# Side-chain changes at an antibody interface with a phage protein

The antibody Fv covered a surface of its target, a phage protein, where a helix lay beside hydrophobic strand residues, flanked by a charged loop and the C-terminal tail. All structures and binding effects here were computed, and confirming them would take experiments.

Target: MTEFDIGEFYIHGDAREVDGEFQAVIIMRAKPPLTTVTAHQVEKDRWFKTVDAAAVAAKEAAKALKTAVDSGALNS

Starting design: VH: QVQLVQSGAEVKKPGSSVKVSCKASGGEDDDVSDSWVRQAPGQGLEYLGWILEEFGLKKYNEKFKGRVTITADKSTSTAYMELSSLRSEDTAVYYCARKTIFDPEESERDHYWGQGTMVTVSS VL: DVVMTQSPLSLPVTLGQPASISCRSSQSLLSDDGDTDLYWFQQRPGQSPRRLIYKASNRYSGVPDRFSGSGSGTDFTLKISRVEAEDVGVYYCMQSVKSPVTFGQGTKLEIK

The two are predicted to dock like this:
């Protein structure tokens, strides 16, 4: 699991199963002492047939979010 | 074909505030970020801050220490930048830029930037 | 803040000849994931900035192949192999390895 520090949160990509298919999500975990954990679905209308495909897409999305936070979204 | 149209030029007195708007049309509204950059006359570019409202994320250049507030209104596809306690050094053209966070870096669009808004602060 | 220093600040060039712009950073732009977070922008007279190069050496789509970027660590170069009239403008390097994002002072390219 590749985890990125974006200041207020740690983030990582994950796959979540829905009815035999998978969604790619970014998990946002608040830093201690806060305990909030939220999930944000990426590629919202796409379902993946394998957990590995969803996990790859989720990891790429988490890296993209980290890059955007670092660059103020000026890098692409 | 995204178009970003910014509000018109403003002339302000020191100590006041300015709020610049940036309205997007023709583009994606999900997973978009809005960034703000300024350029003083005859000078280079300076980053102000960034918002990704859908994720509840904002970042500001610490140089401005709470003088900058960036917001977005998804219902009107409009981002805003407000700069308070204005000084003559804040005289600049202010640009917004928009990026869909998860698009490939090789996107063909050249015009993710607004046209710029001149803000003049004079005593 | 990471200081970005460009040279030259003014670059007059004869049409059809090459141009080279240097950018130096006060610290390494190599990120933890192995990317070099150095970017080049072009600003034509009276226009908003436009993306040219990402991650030191990659052209954005629609950027002519006469533009190329190179370098690593702290020393970077933008080259234009054969300058055309439409290349007039100011060129900026930008780093995103450390907050806040910072830009070089700009290099004004003009036709002599």
């Amino acid at each position: 699991m590749t985890e990125f520090d974006i200041g207020e949160f740690y983030i990582h990509g994950d796959a979540r199963e829905v009815d035999g298919e998978f969604q790619a999500v970014i998990i946002m975990r608040a830093k201690p002492p806060l305990t909030t954990v939220t999930a944000h679905q990426v590629e919202k209308d796409r379902w993946f047939k394998t957990v590995d495909a969803a996990a790859v897409a989720a990891k790429e999305a988490a890296k993209a979010l980290k890059t955007a936070v670092d660059s103020g979204a000026l890098n692409s | 074909q995204v178009q970003l149209v910014q509000s018109g030029a403003e002339v302000k007195k020191p100590g006041s505030s300015v709020k610049v708007s940036c309205k997007a049309s023709g583009g994606e509204d999900d997973d978009v970020s809005d960034s703000w950059v300024r350029q003083a006359p005859g000078q280079g570019l300076e980053y102000l801050g960034w918002i990704l409202e859908e994720f509840g994320l904002k970042k500001y250049n610490e140089k401005f220490k709470g003088r900058v507030t960036i917001t977005a209104d998804k219902s009107t596809s409009t981002a805003y930048m407000e700069l308070s306690s204005l000084r003559s050094e804040d005289t600049a053209v202010y640009y917004c830029a928009r990026k869909t966070i998860f698009d490939p870096e090789e996107s063909e669009r050249d015009h993710y930037w607004g046209q710029g808004t001149m803000v003049t602060v004079s005593s | 803040d990471v200081v970005m220093t460009q040279s030259p600040l003014s670059l007059p060039v004869t049409l059809g000849q090459p141009a080279s712009i240097s950018c130096r950073s006060s610290q390494s732009l190599l990120s933890d994931d192995g990317d070099t977070d150095l970017y080049w922008f072009q600003q034509r007279p009276g226009q908003s900035p436009r993306r040219l190069i990402y991650k030191a050496s990659n052209r954005y789509s629609g950027v002519p192949d006469r533009f190329s970027g190179s370098g690593s660590g702290t020393d970077f170069t933008l080259k234009i192999s054969r300058v055309e009239a439409e290349d007039v403008g100011v060129y900026y390097c930008m780093q995103s390895v450390k907050s806040p994002v910072t830009f070089g002072q700009g290099t004004k390219l003009e036709i002599k």

Numbering is sequential along each chain. Binder residues carry VH or VL, and unprefixed residues belong to the target. Initially, VH F55, VH L57 and VH F102 covered the hydrophobic patch, while framework residues surrounded L74 in the tail. Each variant was compared with the parent sequence, the best design up to that point.

## VH I101L + VH E108D + VL S99F

VH I101 rested against A68, while VH E108 and VL S99 had no stable contacts. The modelled interface improved, and all three changes were kept. VL F99 lay against S71 and G72 and formed a backbone-to-backbone hydrogen bond with D70, whereas VH L101 only grazed A68. Elsewhere, VH D30 gained a salt bridge to K44. Aromatic cover at the helix end plausibly helped, although its effect was not isolated.

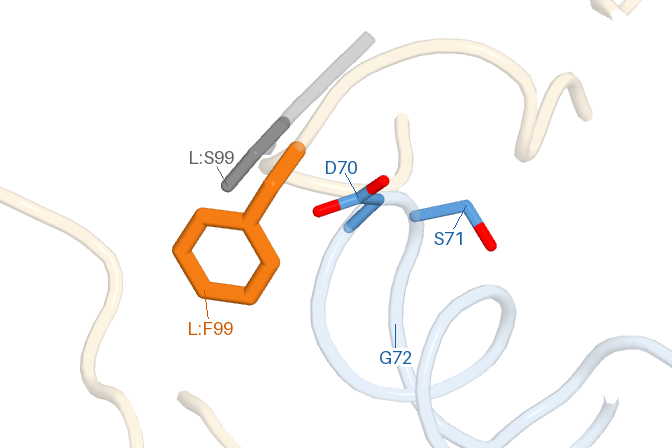
VL S99F beside D70, S71 and G72, with the old side chain (overlaid on the new pose) gray, the new one orange and target residues blue. Dashes in these pictures mark polar contacts in a single prediction; only those that persist from model to model count as bonds in the text.

## VH D31N + VH K99R

VH D31 touched V42 and hydrogen-bonded to the E43 backbone; VH K99 lay along L74, N75 and S76. Predicted affinity increased, making this the parent sequence. VH N31 bonded to the backbones of Q41 and E43, VH R99 met A73, and VH H111 reached L74. A neutral amide, able to donate and accept hydrogen bonds, may have suited this backbone better than aspartate.

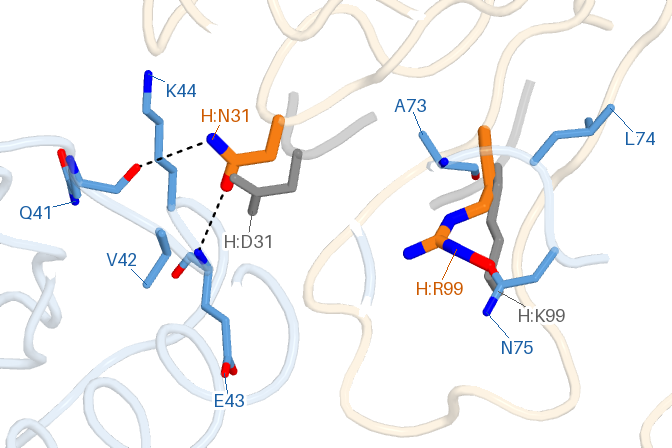
VH D31N and VH K99R with Q41, E43, A73 and L74.

## VH E106D + VL Y54F + VL S96M

VL S96 made a backbone hydrogen bond to S71, VL Y54 brushed S76, and VH E106 had no steady partner. The variant scored below the parent sequence. VL M96 contacted L74 and N75 without the S71 bond, and the other new residues made no lasting contact. Methionine may have crowded the tail.

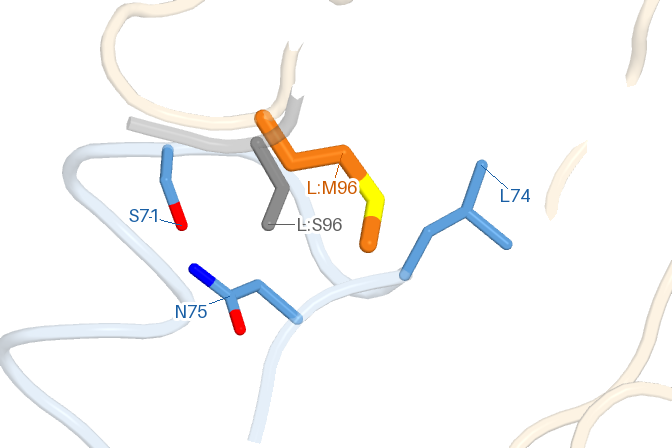
VL S96M with S71, L74 and N75.

## VH K58T + VH R99L + VH H111L

VH R99 contacted A73 and VH H111 contacted L74; VH K58 was unengaged. The modelled interface deteriorated. VH L99 reached L74 and S76, but VH L111 only skimmed L74 and VH W113 lost it. Leucine may have matched the tail's polar groups less well than arginine.

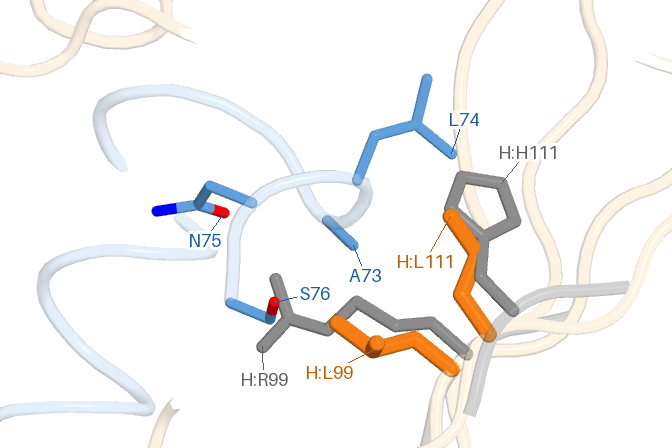
VH R99L and VH H111L beside A73 to S76.

## VH L52M + VH E53S + VH H111L

VH L52 grazed L65, VH E53 had no stable contact, and VH H111 sat against L74. This variant scored above the parent sequence and replaced it. VH M52 settled against L65 and A68, while VH L111 made only marginal contact with L74. A better fit of flexible methionine to the helix may have outweighed losses that included the salt bridge from VH E54 to K44.

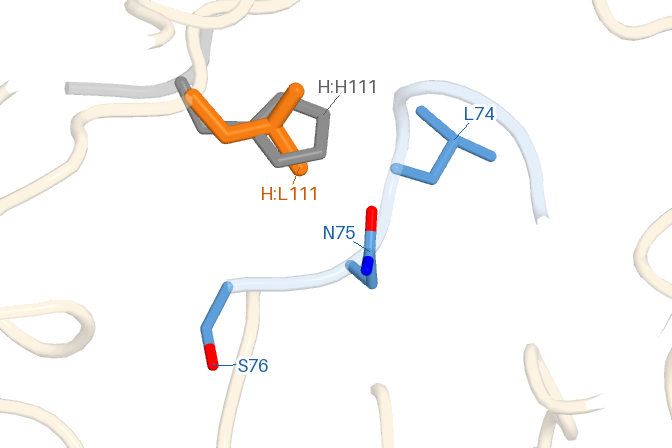
VH H111L near L74, N75 and S76.

## VH L57T + VL F99Q

VH L57 covered I6, F9 and M28, and VL F99 covered S71 and G72. Predicted affinity decreased sharply. VH T57 scarcely reached I6 and V69, while VL Q99 hydrogen-bonded to the V69 and D70 backbones. The new polar contacts apparently could not repay the loss of nonpolar burial, though the two changes were not separated.

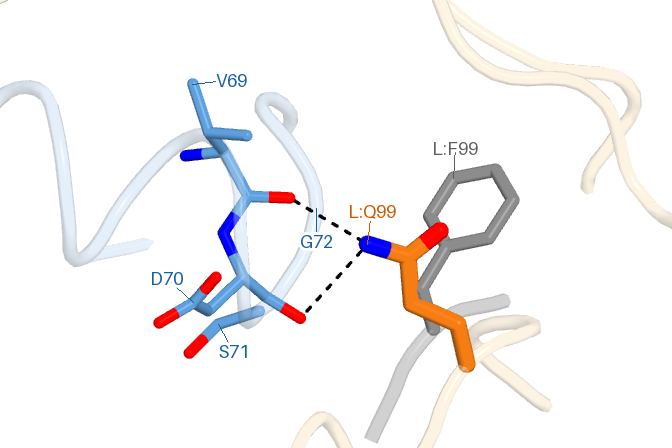
VL F99Q beside V69 to G72.

## VH P104S + VL S96A + VL V101P

VH P104 touched E43, VL S96 bonded to S71, and VL V101 brushed S71, G72 and L74. The variant scored level with the parent sequence, which was retained. VH S104 left E43, VL A96 met N75, and VL P101 lay against S71 and G72. Small gains and losses may have cancelled.

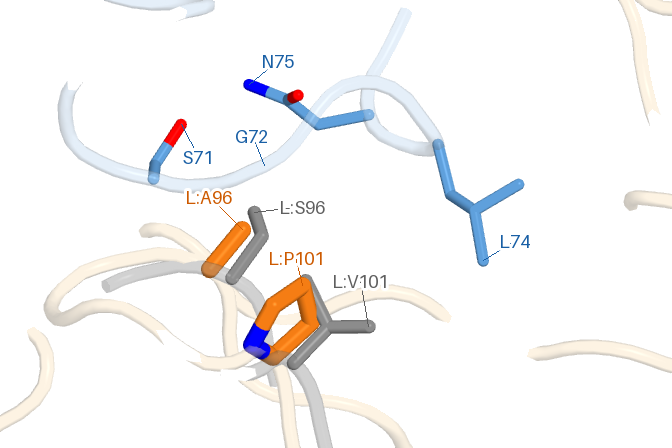
VL V101P and VL S96A with S71, G72, L74 and N75.

## VH P104S + VL K98Q

VH P104 leaned on E43, whereas VL K98 had no steady partner. Predicted affinity was essentially unchanged, and neither change was kept. VH S104 lost the E43 contact and VL Q98 merely grazed D70 and S71, suggesting that the proline contact contributed little.

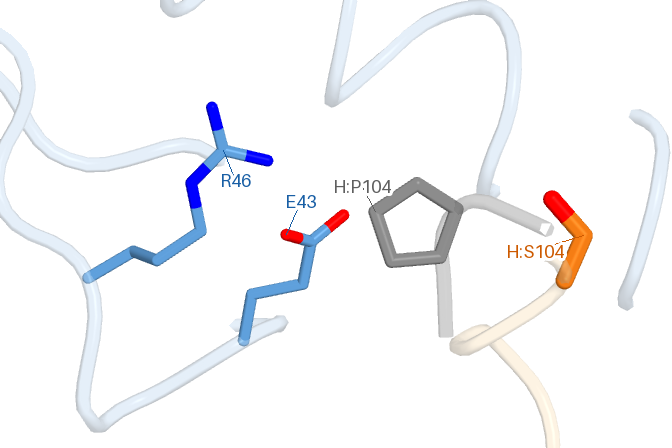
VH P104S near E43 and R46.

## VH N31Y + VH T100P + VH E106G

VH N31 bonded to the Q41 and E43 backbones, VH E106 brushed S76, and VH T100 was unengaged. The modelled interface deteriorated. VH Y31 kept the Q41 bond and contacted H40 and K44, but lost the E43 bond. VH R99 also lost L74, and VH F102 lost L65, so proline and glycine may have disturbed the shape of CDR-H3.

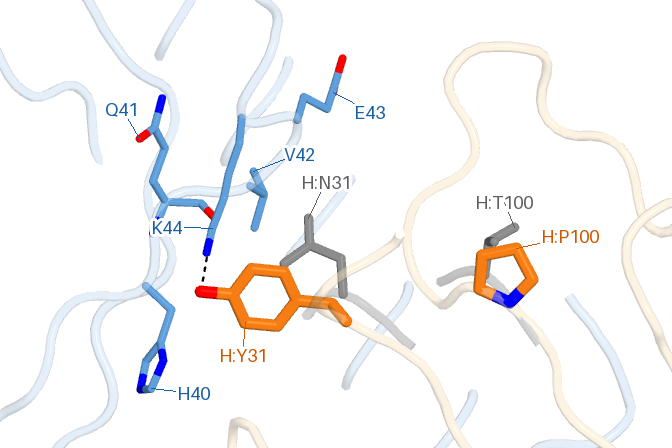
VH N31Y and VH T100P with H40 to K44.

## VH E106K + VH R109K + VL S96A

VH E106 and VH R109 skimmed S76, the latter also A64, and VL S96 bonded to S71. Predicted affinity held steady, leaving the parent sequence in place. The lysines made little or no contact, and here VL A96 preserved the backbone bond. The serine hydroxyl therefore seemed dispensable.

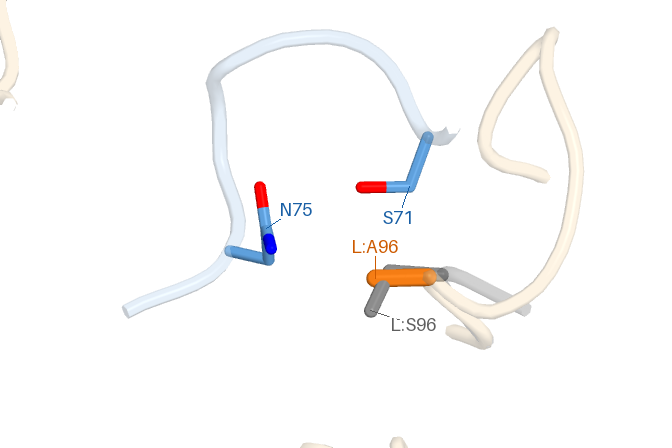
VL S96A with S71 and N75.

## VH R109K + VL V101P

VH R109 lightly touched A64 and S76, as VL V101 did S71, G72 and L74. The variant scored about the same and was not adopted. VL P101 sat closer to S71 and G72, but VL F99 lost S71 and VL D33 lost its salt bridge to K63. The changes appeared to trade contacts without net benefit.

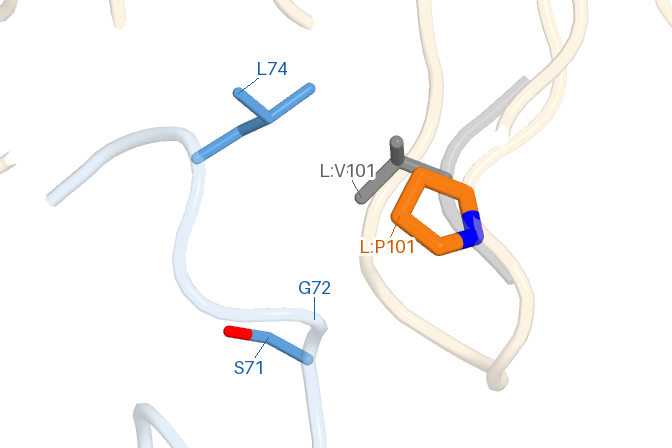
VL V101P with S71, G72 and L74.

## VH E54T + VH E106N + VL D33Q

VL D33 formed a salt bridge with K63, VH E54 grazed H40 and Q41, and VH E106 grazed S76. Predicted affinity decreased. VL Q33 hydrogen-bonded to K63 and VH T54 gained a backbone bond to H40, while VH N31 lost E43. Removing the charge pair may have contributed, although the preceding variant had lost that bridge without evident cost.

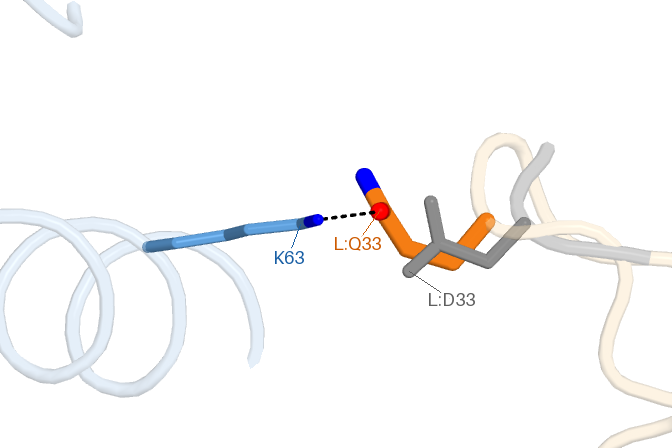
VL D33Q beside K63.

## VH S107G + VL K98Q

Neither VH S107 nor VL K98 had a stable target contact. The modelled interface was comparable, and the parent sequence stood. VH G107 remained unengaged and VL Q98 only brushed D70 and S71, consistent with both positions being peripheral.

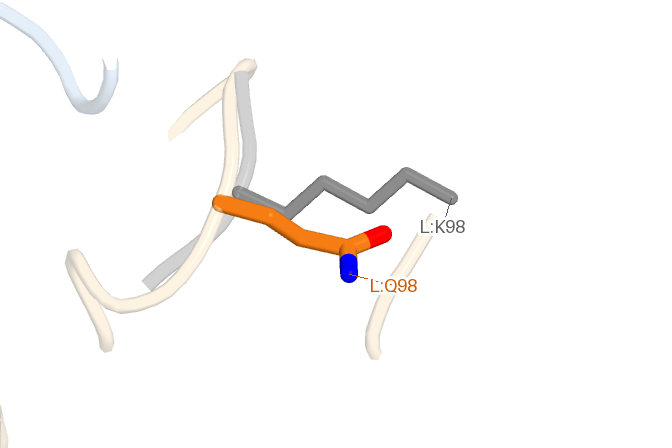
VL K98Q, with no target residue close enough to draw.

## VH M52I + VH R99H + VH E106Q

In this parent sequence, VH M52 contacted L65 and A68, VH R99 stretched from A73 to S76, and VH E106 skimmed S76. The variant scored below it. VH I52 hardly reached the helix, and VH H99 engaged only S76, albeit with a hydrogen bond. Both replacements probably lacked the reach of the originals.

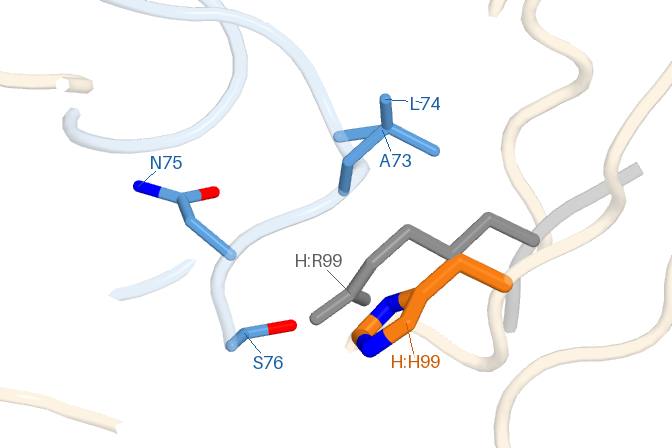
VH R99H beside A73 to S76.

## VH F102M + VH P104Y + VL S96Y

VH F102 nestled among I26, V42, A61 and L65, VH P104 touched E43, and VL S96 bonded to S71. The modelled interface deteriorated greatly. VH M102 retained only I26 and A61, VH Y104 stayed on E43, and VL Y96 pressed against S71 and N75. The VH N31 hydrogen bonds and the K63 salt bridge disappeared. An underfilled hydrophobic site, crowding near the tail, or both could have been responsible.

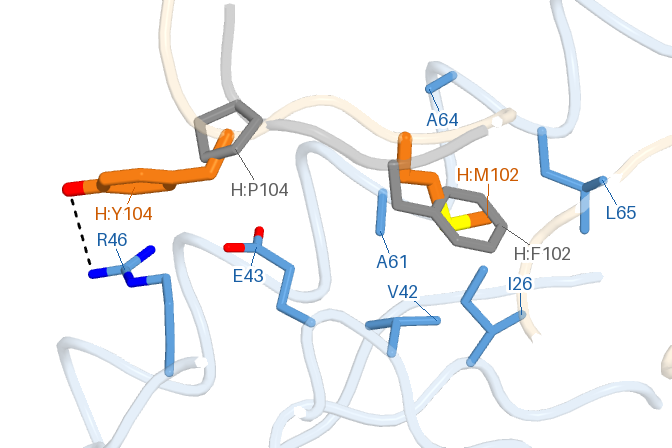
VH F102M and VH P104Y with I26, V42, E43, A61 and L65.

## VH S33A + VH E106K

VH S33 just reached A73, and VH E106 just reached S76. Predicted affinity stayed about level, and the changes were dropped. VH A33 kept the faint contact while VH K106 had none, so neither the hydroxyl nor the negative charge seemed important.

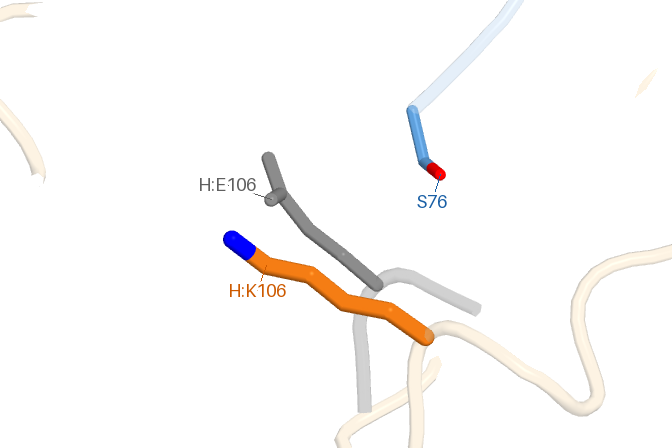
VH E106K near S76.

## VH D30T + VH N31P + VL Y60Q

VH D30 paired with K44, VH N31 bonded to the Q41 and E43 backbones, and VL Y60 was unengaged. The variant scored on a par with the parent sequence and did not replace it. VH T30 and VH P31 made only glancing contacts, but VH D29 took over the K44 salt bridge, which may have offset the losses.

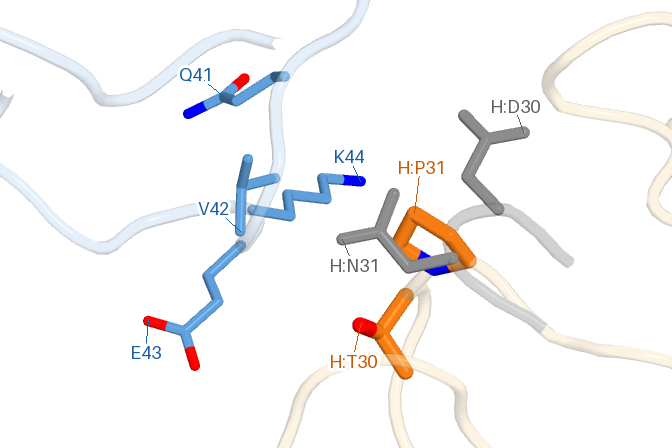
VH D30T and VH N31P beside Q41 to K44.

## Final design and target preferences

The best design arose from VH L52M + VH E53S + VH H111L and also carried VH D31N + VH K99R + VH I101L + VH E108D + VL S99F. It scored far above the start, with a confidently predicted interface.

Final design: VH: QVQLVQSGAEVKKPGSSVKVSCKASGGEDDNVSDSWVRQAPGQGLEYLGWIMSEFGLKKYNEKFKGRVTITADKSTSTAYMELSSLRSEDTAVYYCARRTLFDPEESDRDLYWGQGTMVTVSS VL: DVVMTQSPLSLPVTLGQPASISCRSSQSLLSDDGDTDLYWFQQRPGQSPRRLIYKASNRYSGVPDRFSGSGSGTDFTLKISRVEAEDVGVYYCMQSVKFPVTFGQGTKLEIK

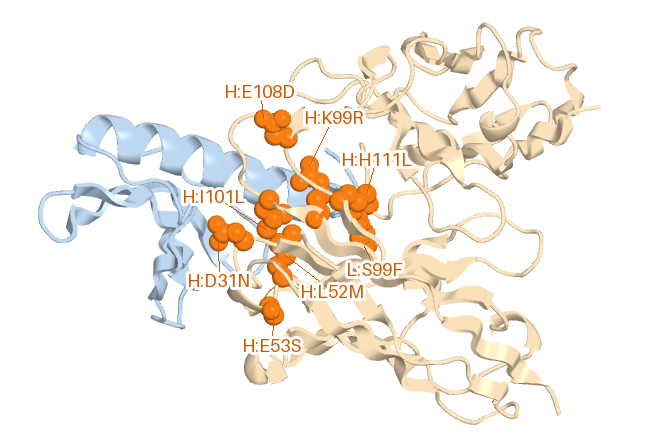
The final complex, with the target pale blue, the binder pale orange and side chains differing from the start as orange spheres.

The predictions favored substantial nonpolar side chains over the strands and helix: VH L57 on I6, F9 and M28, VH F55 on M28, H40 and L65, VH F102 among I26, V42, A61 and L65, and VH M52 on L65 and A68. At the helix end and tail, they favored aromatic VL F99, long, cationic VH R99, and serine or alanine at VL position 96, with VH Y47 and VL M94 against L74.

At the rim, the favored design placed VH D30 and VL D33 opposite K44 and K63, and VH N31 against the Q41 and E43 backbones, although these polar contacts were sometimes lost without penalty.

Because changes came in groups, these assignments remain inferences. The predictions disfavored variants that shortened VH positions 52 or 99, made VH position 57 and VL position 99 polar, removed the VH F102 ring, or added bulk at VL position 96. New hydrogen bonds did not rescue variants that gave up the main hydrophobic contacts.